Design review: a 65-residue minibinder against a Paraglaciecola methyltransferase

The target is a type 12 methyltransferase from Paraglaciecola; the chain used here may be one domain of it.

Target sequence: MDEVTRRFKNHYEHCFDTHGATAKGADWRDTQTANMRYQQMLKVIVDATTKASMLDVGCGFAGLLSYLKEQSLNIDYSGIDVAQNMLSHSRKTFPDNQFIEADILSHQFDCKYDYVVCNGILTQKLTASQSSMTAYMEKLIKTMFEISNIGIAFNIMTDRVNFKVDNLFYKSPEALIAFCLDNITRHIKIDHAYPMYEYTVYLYKEGV

Starting binder: DDDDDDDEFRITVRLRVDEIDGREIVSYEIEISGPSPDAEVIHDVVEELFKIMKRIEELLERGRR

Every verdict on binding below was computed from the interfaces of predicted structures, and nothing was measured.

The first step was a single substitution, Ser27Ala, in the binder's second strand. Ser27 used its side chain to hydrogen-bond to the backbone of the target's His192. Computed binding went up, and Ala27 was carried forward into the working design, the version each later step is compared with. The new methyl group made only slight contact with the target's His192 and Ala193, while Val46, on the binder's helix, gained contact with the target's Glu174. A hydrogen bond had been given up, yet the prediction improved. A likely reason is that a small nonpolar side chain is cheaper to bury here than a hydroxyl, which must first give up its water.

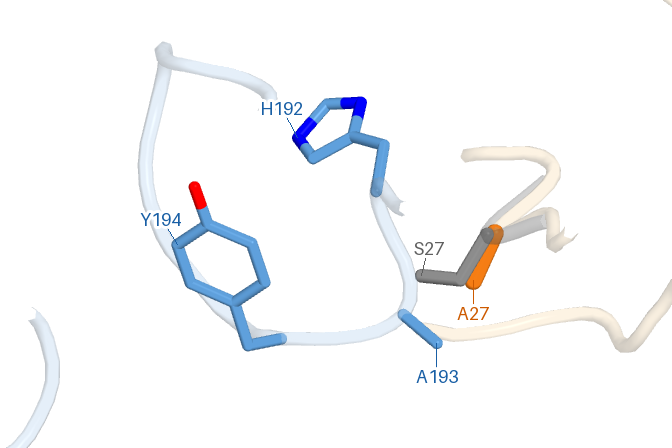
Ser27Ala, with the old side chain in gray, the new one in orange and the target's His192, Ala193 and Tyr194 in blue. Each close-up shows one of several predicted models, with close polar atoms joined by dashes; only those that persist from model to model count as bonds in the text.

The second step joined two helix substitutions, Phe50Ile/Glu57Lys. Phe50 lay against the target's Pro173, Glu174 and Ile177, and Glu57 formed a salt bridge with the target's Arg160. Computed binding went down by a large margin, and the working design stayed as it was. The model no longer placed the binder reliably, so no new contacts can be read from it. Lysine at 57 would set a positive charge near Arg160, where a negative one had been, and isoleucine lacks the aromatic ring of phenylalanine. Either could have contributed, and this pair cannot separate them.

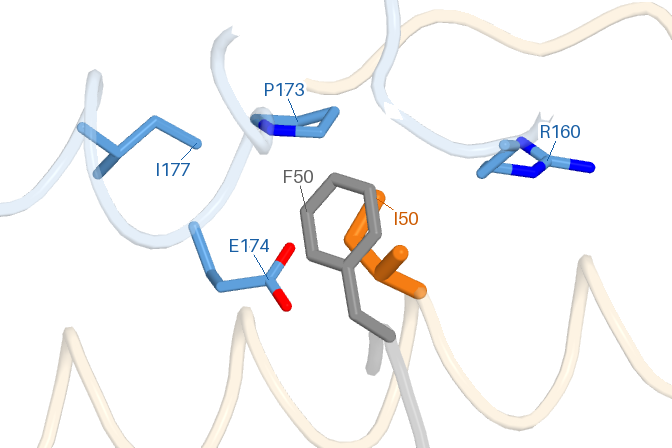
Phe50Ile, shown beside the target's Arg160, Pro173, Glu174 and Ile177.

Next came Asp21Phe/Glu29Asp. Asp21, in the loop between the first two strands, hydrogen-bonded to the target's Tyr197 and rested against it. Glu29, in the second strand, touched the target's Asp191 and Ala193, although its negative charge sat close to that of Asp191. Predicted affinity decreased greatly, and neither substitution was kept. Again the predicted placement was too uncertain to give contacts. Phenylalanine has no polar group in its side chain to replace the bond Asp21 made to Tyr197. Aspartate at 29 keeps the negative charge on a shorter side chain, so the repulsion from Asp191 would not be removed. How much each change cost is unknown.

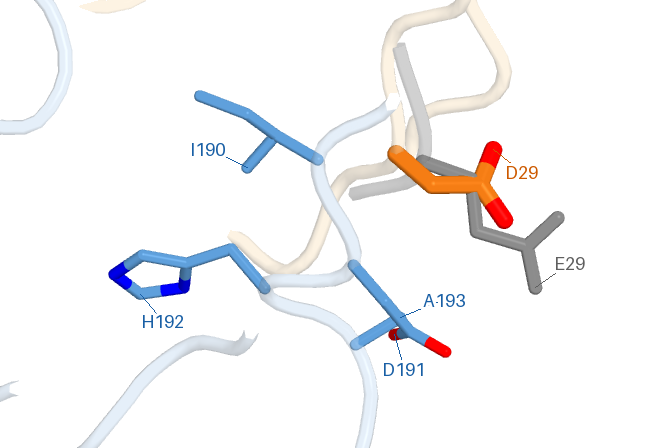
Glu29Asp, with the target's Ile190, Asp191, His192 and Ala193.

The fourth step was Val26Ala, again in the second strand. Val26 had only a slight touch on the target's Arg160. Computed binding went down, though not drastically, and Val26 stayed. Ala26 had no lasting contact with the target. Elsewhere, Asp21 no longer rested against Tyr197, and the backbone of Ser36 lost its hydrogen bond to the target's Arg186. The direct contact was so small that it hardly explains the drop; the lost nonpolar bulk may matter more within the binder itself, but the contacts do not show this.

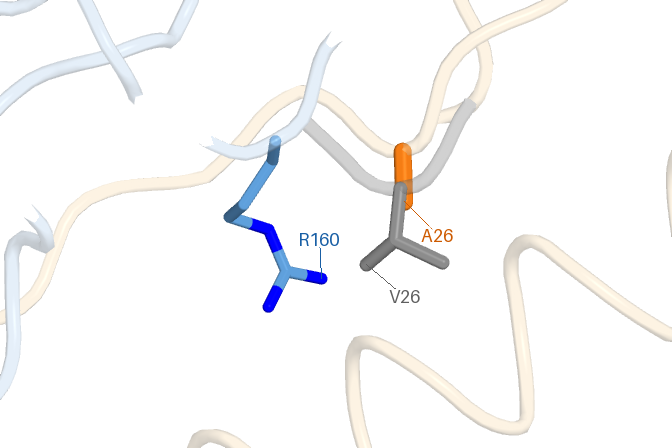
Val26Ala, near the target's Arg160.

The fifth step returned to position 27 with Ala27Val. Ala27, carried forward from the first step, lightly touched the target's His192 and Ala193. Predicted affinity was essentially unchanged, so the working design kept alanine. Val27 made fuller contact with the same two residues. The extra nonpolar surface brought no predicted gain, which suggests that filling more space at this point is of little value.

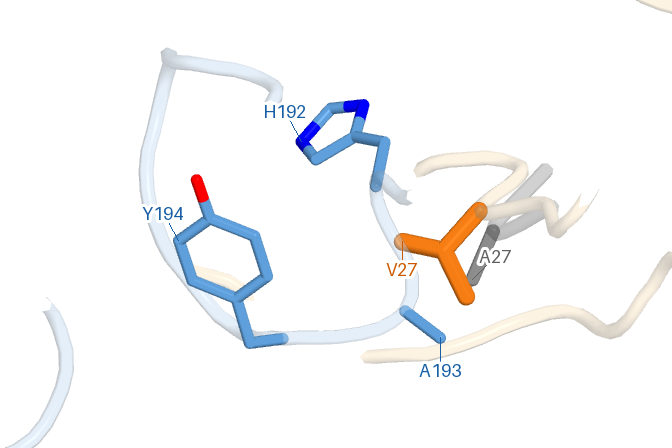
Ala27Val, facing the target's His192, Ala193 and Tyr194.

The sixth step was Ile32Gly, near the end of the second strand. Ile32 was joined to the target's Ile188 by hydrogen bonding between the two backbones. Computed binding fell by a large margin, and Ile32 stayed. Gly32 kept that backbone link, Ser36 gained contact with the target's Arg186, and Val46 lost its contact with Glu174. Since the backbone link survived, the cost probably came from the missing side chain: glycine offers no nonpolar surface and makes a strand more flexible.

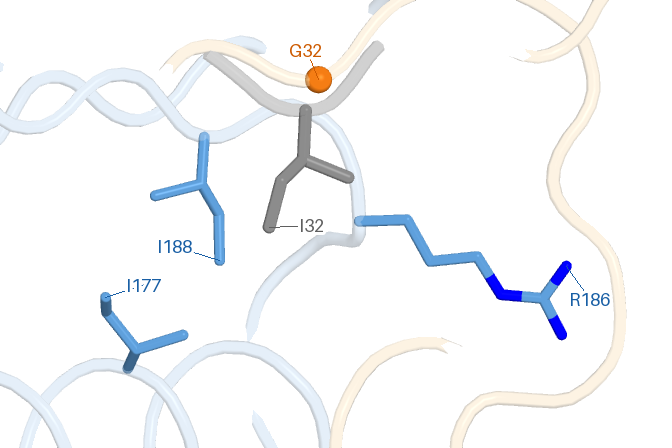
Ile32Gly, with the target's Ile177, Arg186 and Ile188.

The seventh step paired Ala27Val with Ser33Lys. Ala27 was still the light contact with His192 and Ala193 described above. Ser33, at the end of the second strand, lightly touched the target's Arg186, His187, Gly207 and Val208. Computed binding held level, and neither substitution was carried forward. Val27 again pressed more fully against His192 and Ala193, and Lys33 lay along Val208. Ser36 gave up its backbone hydrogen bond to Arg186 but gained side-chain contact there, while Phe50 lost its contact with Ile177. Gains and losses may have offset each other. A lysine near Arg186 brings no attraction of charge, though its long carbon chain can lie on a nonpolar residue such as Val208.

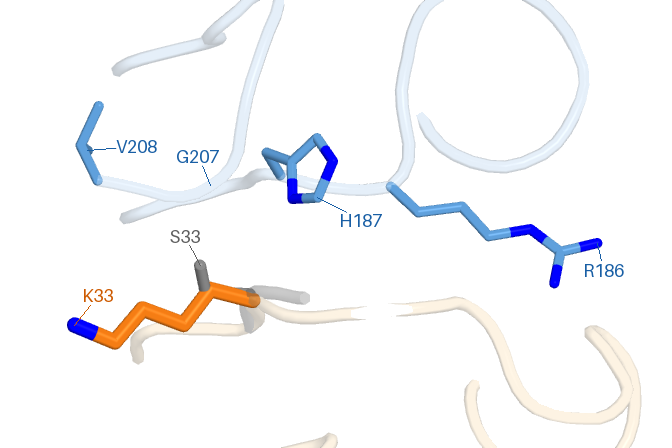
Ser33Lys, among the target's Arg186, His187, Gly207 and Val208.

The eighth step was Ile20Phe/Ile42Val. Ile20, in the first strand, sat against the target's Pro195, Met196 and Tyr197. Ile42, on the helix, sat against the target's Leu181. Predicted affinity increased, and both substitutions joined the working design. Phe20 covered the same three residues and Val42 still met Leu181, while the backbone hydrogen bond from Ser36 to Arg186 was lost. An aromatic ring is well suited to a surface made of proline, methionine and tyrosine, which may account for the gain. Because the two changes came together, Val42 may have helped, done nothing or cost a little.

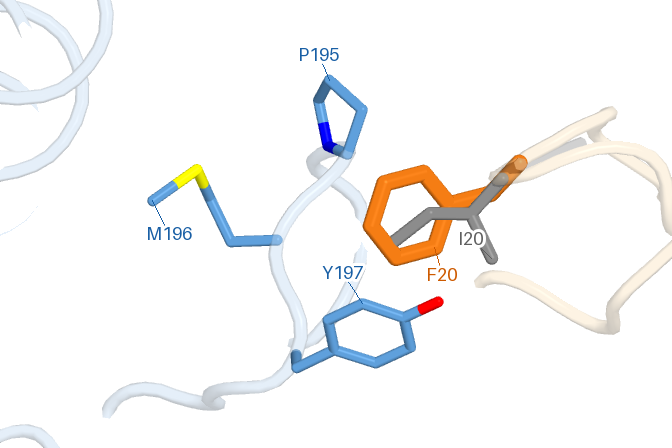
Ile20Phe, against the target's Pro195, Met196 and Tyr197.

The ninth step was Ile32Tyr/Phe50Leu. Ile32 still had its backbone link to Ile188, and Phe50 now touched the target's Arg160 as well as Pro173, Glu174 and Ile177. Computed binding dropped by a large margin, and both original residues stayed. The binder's position could not be predicted with confidence, so the contacts of Tyr32 and Leu50 are unknown. Leucine is nonpolar but has no ring, and tyrosine is bulkier than isoleucine and carries a hydroxyl. The pair does not show which change did the harm.

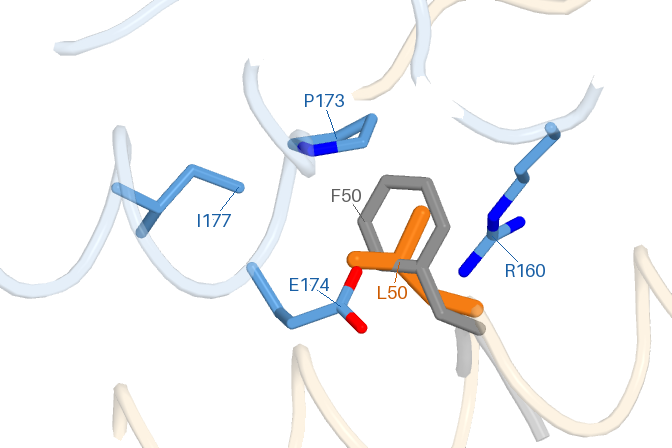
Phe50Leu, beside the target's Arg160, Pro173, Glu174 and Ile177.

The tenth step was Glu40Gln, near the start of the helix. Glu40 had no lasting contact with the target. Predicted affinity stayed about the same, and glutamate was retained. Gln40 made no lasting contact either. Nearby, the backbone of Gly34 gained a hydrogen bond to Arg186 while that of Pro37 lost one. Removing a charge that meets nothing on the target would be expected to matter little.

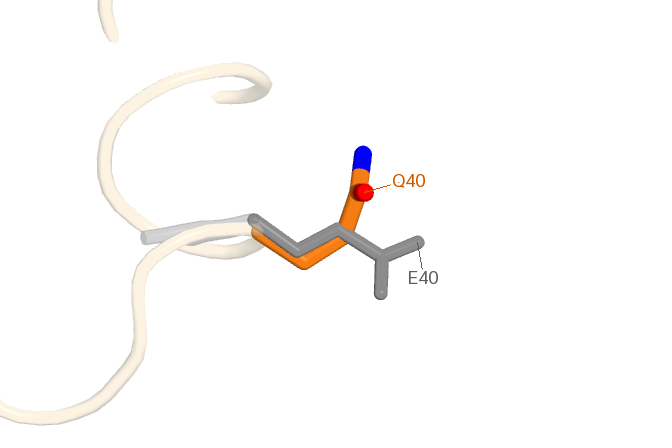
Glu40Gln, with no target residue close enough to be drawn.

The eleventh step was Gly34Ala, in the loop that leads from the second strand to the helix. The backbone of Gly34 hydrogen-bonded to the target's His187. Computed binding went up, and Ala34 entered the working design. The backbone at 34 now bonded to Arg186 instead, partly through backbone-to-backbone pairing, and Ser33 gained a hydrogen bond to His187. Alanine is less flexible than glycine, so it may hold this turn more steadily in a shape that suits the target.

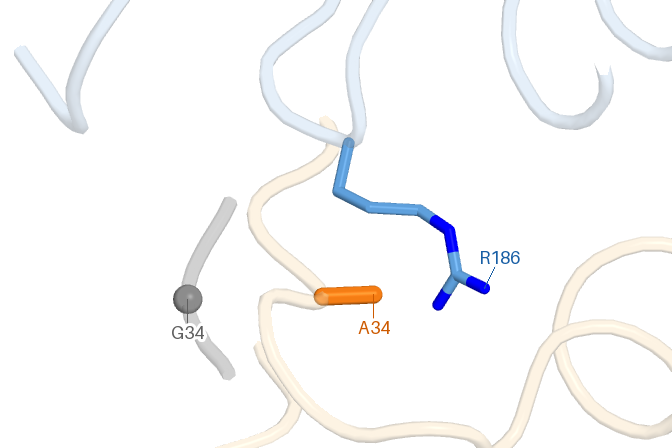
Gly34Ala, with the old binder laid onto the new pose and the target's Arg186 drawn.

The twelfth step was Ile30Arg/Ala39Arg. Ile30, in the middle of the second strand, lay against the target's Ile190 and was also tied to it backbone to backbone. Ala39, at the start of the helix, only grazed the target's Arg186. Predicted affinity decreased greatly, and the working design was left alone. The model did not settle on a dependable arrangement. Arg30 would put a charge where a nonpolar side chain had met isoleucine, and Arg39 would bring a second positive charge towards Arg186. Both are plausible causes, and their shares cannot be told apart.

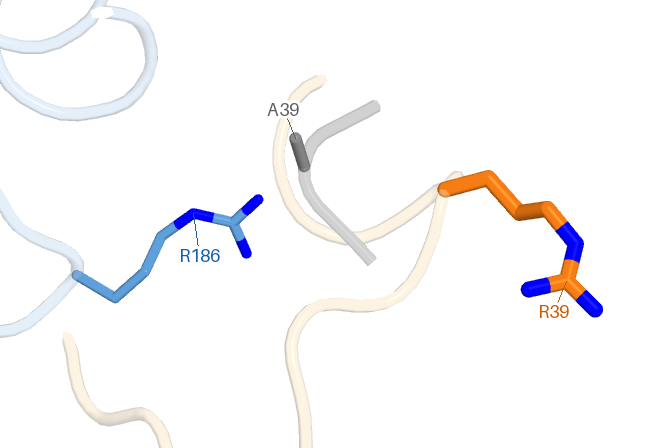
Ala39Arg, with the variant laid onto the earlier design's pose and the target's Arg186 drawn.

The thirteenth step was Phe50Ala, alone. Phe50 was in contact with the target's Arg160, Pro173, Glu174 and Ile177. Computed binding fell by a large margin, and Phe50 stayed. Ala50 touched only Glu174, with a backbone hydrogen bond to Arg160. Ile32 gained contact with Ile177, but Asp21 lost both its hydrogen bond and its contact with Tyr197, and Ile30 lost its contact with Ile190. With no other substitution present, the loss can be traced to position 50, most likely because a large nonpolar contact had been removed.

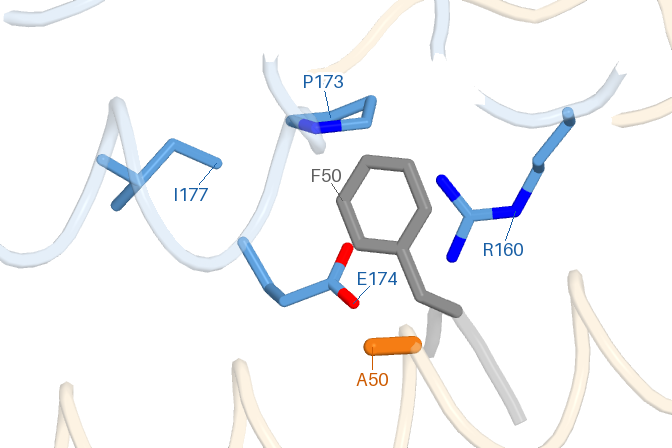
Phe50Ala, with the target's Arg160, Pro173, Glu174 and Ile177.

The fourteenth step was Glu31Leu/Phe50Ile. Glu31, in the second strand, lay along the target's Lys189, and Phe50 made the same four contacts as before. Computed binding went down, by less than with Phe50Ala, and neither change was kept. Leu31 made slight contact with Ile188, Lys189 and Val208, and Ile50 reached only Pro173 and Glu174. Glu29 formed a salt bridge with the target's Lys43 and now touched Asp191 rather than Ala193, and the backbone of Val26 gained a hydrogen bond to Arg160. Tyr28 and Ile30 both lost contact with Ile190. Isoleucine's smaller reach at 50 fits the decline, but so does the loss of a negative charge beside Lys189.

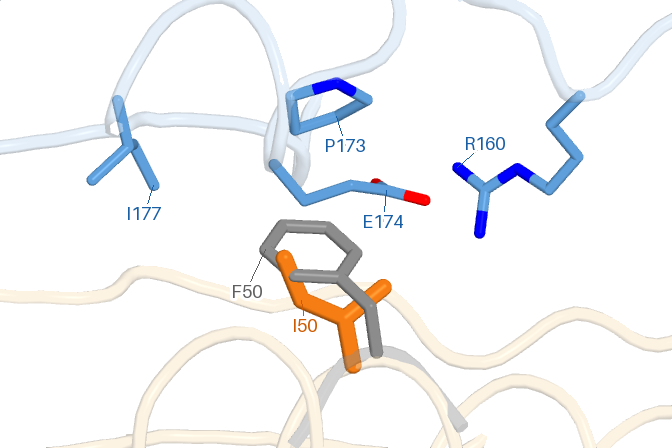
Phe50Ile, in the working design of this step, with the target's Arg160, Pro173, Glu174 and Ile177.

The fifteenth step was Ile25Arg/Lys54Asp. Ile25, in the second strand, had no lasting contact with the target, and Lys54, on the helix, only brushed Arg160. Predicted affinity increased, and both substitutions were carried forward. The side chain of Arg25 hydrogen-bonded to the backbone of His192 and Tyr194 and also to His192 itself, while Asp54 formed a salt bridge with Arg160. At 54, a positive charge facing arginine had been replaced by a negative one, a sound reason to expect improvement. Arg25 added polar contacts where there had been none. The credit belongs to the pair.

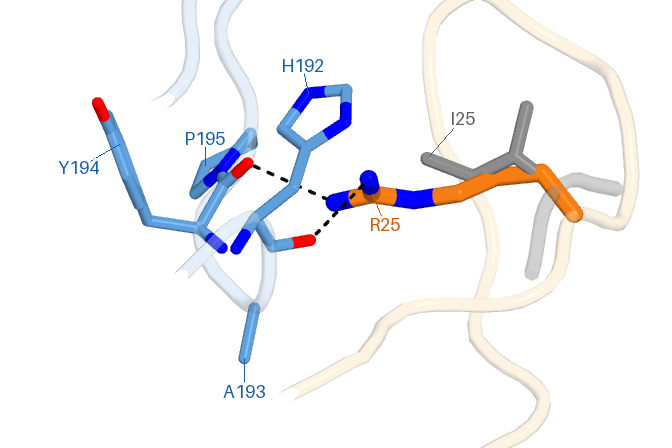
Ile25Arg, reaching towards the target's His192, Ala193, Tyr194 and Pro195.

The sixteenth step was Phe20Arg/Ala34Phe. Phe20 covered Pro195, Met196 and Tyr197, and Ala34 held its backbone hydrogen bonds to Arg186. Computed binding went down by a large margin, and both residues stayed as they were. Arg20 hydrogen-bonded to the backbone of Tyr194 but touched only Pro195 of the former three. Phe34 kept the backbone bonds and added contact with Leu181 and Arg186. Phe50 met Ile177 and Glu57 bridged to Arg160, but Arg25 lost its hydrogen bonds to the backbone of His192 and Tyr194, and Tyr28 lost contact with Ile190. Trading an aromatic ring for a charge on a largely nonpolar patch is a probable cause, though the bulk added at 34 may share the blame.

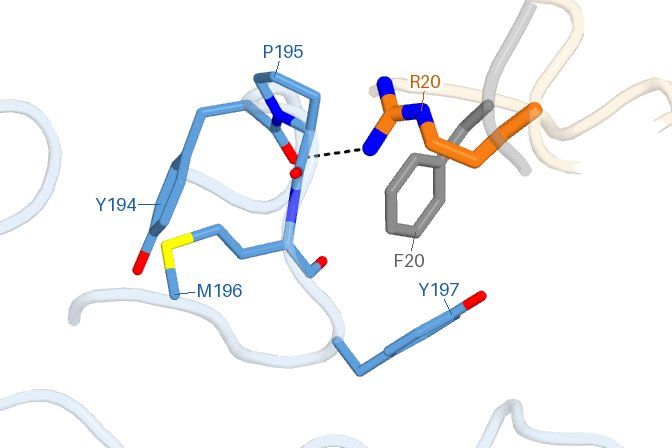
Phe20Arg, with the target's Tyr194, Pro195, Met196 and Tyr197.

The seventeenth step was Glu31Asp. Glu31 now made only slight contact with Ile188, Lys189 and Val208. Predicted affinity did not move appreciably, and glutamate stayed. Asp31 lay against Lys189 and formed a salt bridge with it. The added bridge brought no predicted benefit, perhaps because an exposed pair of charges gains little over the water it displaces.

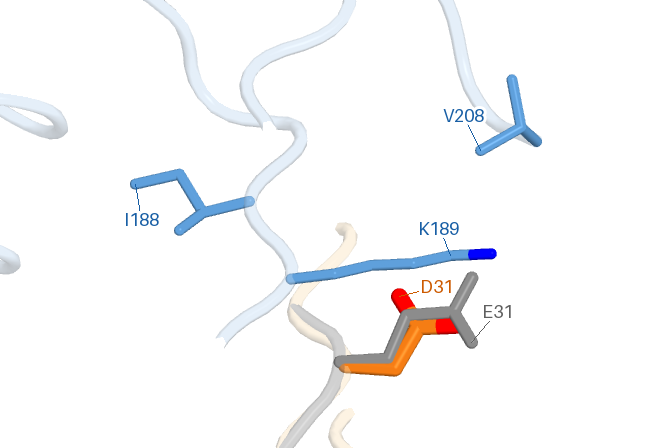
Glu31Asp, near the target's Ile188, Lys189 and Val208.

The best design was therefore the one left by the fifteenth step. It carries Ile20Phe, Ile25Arg, Ser27Ala, Gly34Ala, Ile42Val and Lys54Asp, and its computed binding is far above that of the starting binder.

Best design: DDDDDDDEFRITVRLRVDEFDGRERVAYEIEISAPSPDAEVVHDVVEELFKIMDRIEELLERGRR

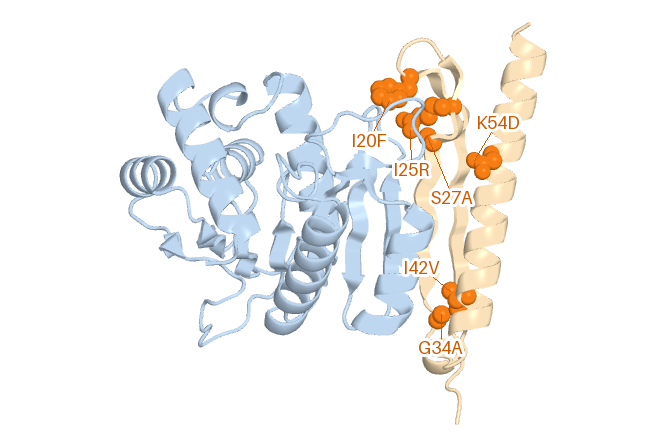
The whole complex, with the target in pale blue, the binder in pale orange and the side chains that differ from the start as orange spheres.

What this target appears to want is a nonpolar helix face, a well-paired strand and a few well-placed charges. The predictions favor phenylalanine at 50, against Pro173, Glu174 and Ile177: alanine alone was very costly, and isoleucine and leucine appeared only in pairs that lost. They favor an aromatic side chain at 20, over Pro195, Met196 and Tyr197, with arginine there best avoided; both readings rest on paired changes.

In the second strand, isoleucine at 32 should be kept, since glycine alone was very damaging. Isoleucine at 30 looks worth keeping too, on the weaker evidence of one pair. Position 27 wants something small and nonpolar, and enlarging alanine to valine gained nothing. Valine at 26 is better left than trimmed. At 34 alanine is favored over glycine, while a bulky ring there is doubtful.

For charge, the predictions favor a negative side chain at 54 facing Arg160 and an arginine at 25 reaching His192 and Tyr194, though these were seen only together. Positive charge near Arg160 or Arg186 is a risk, but the evidence is mixed, as lysine at 33 was tolerated. Asp21, with its bond to Tyr197, is prudent to retain. Positions 31 and 40 accepted close relatives of glutamate without predicted gain, so they are poor places to look for large improvements.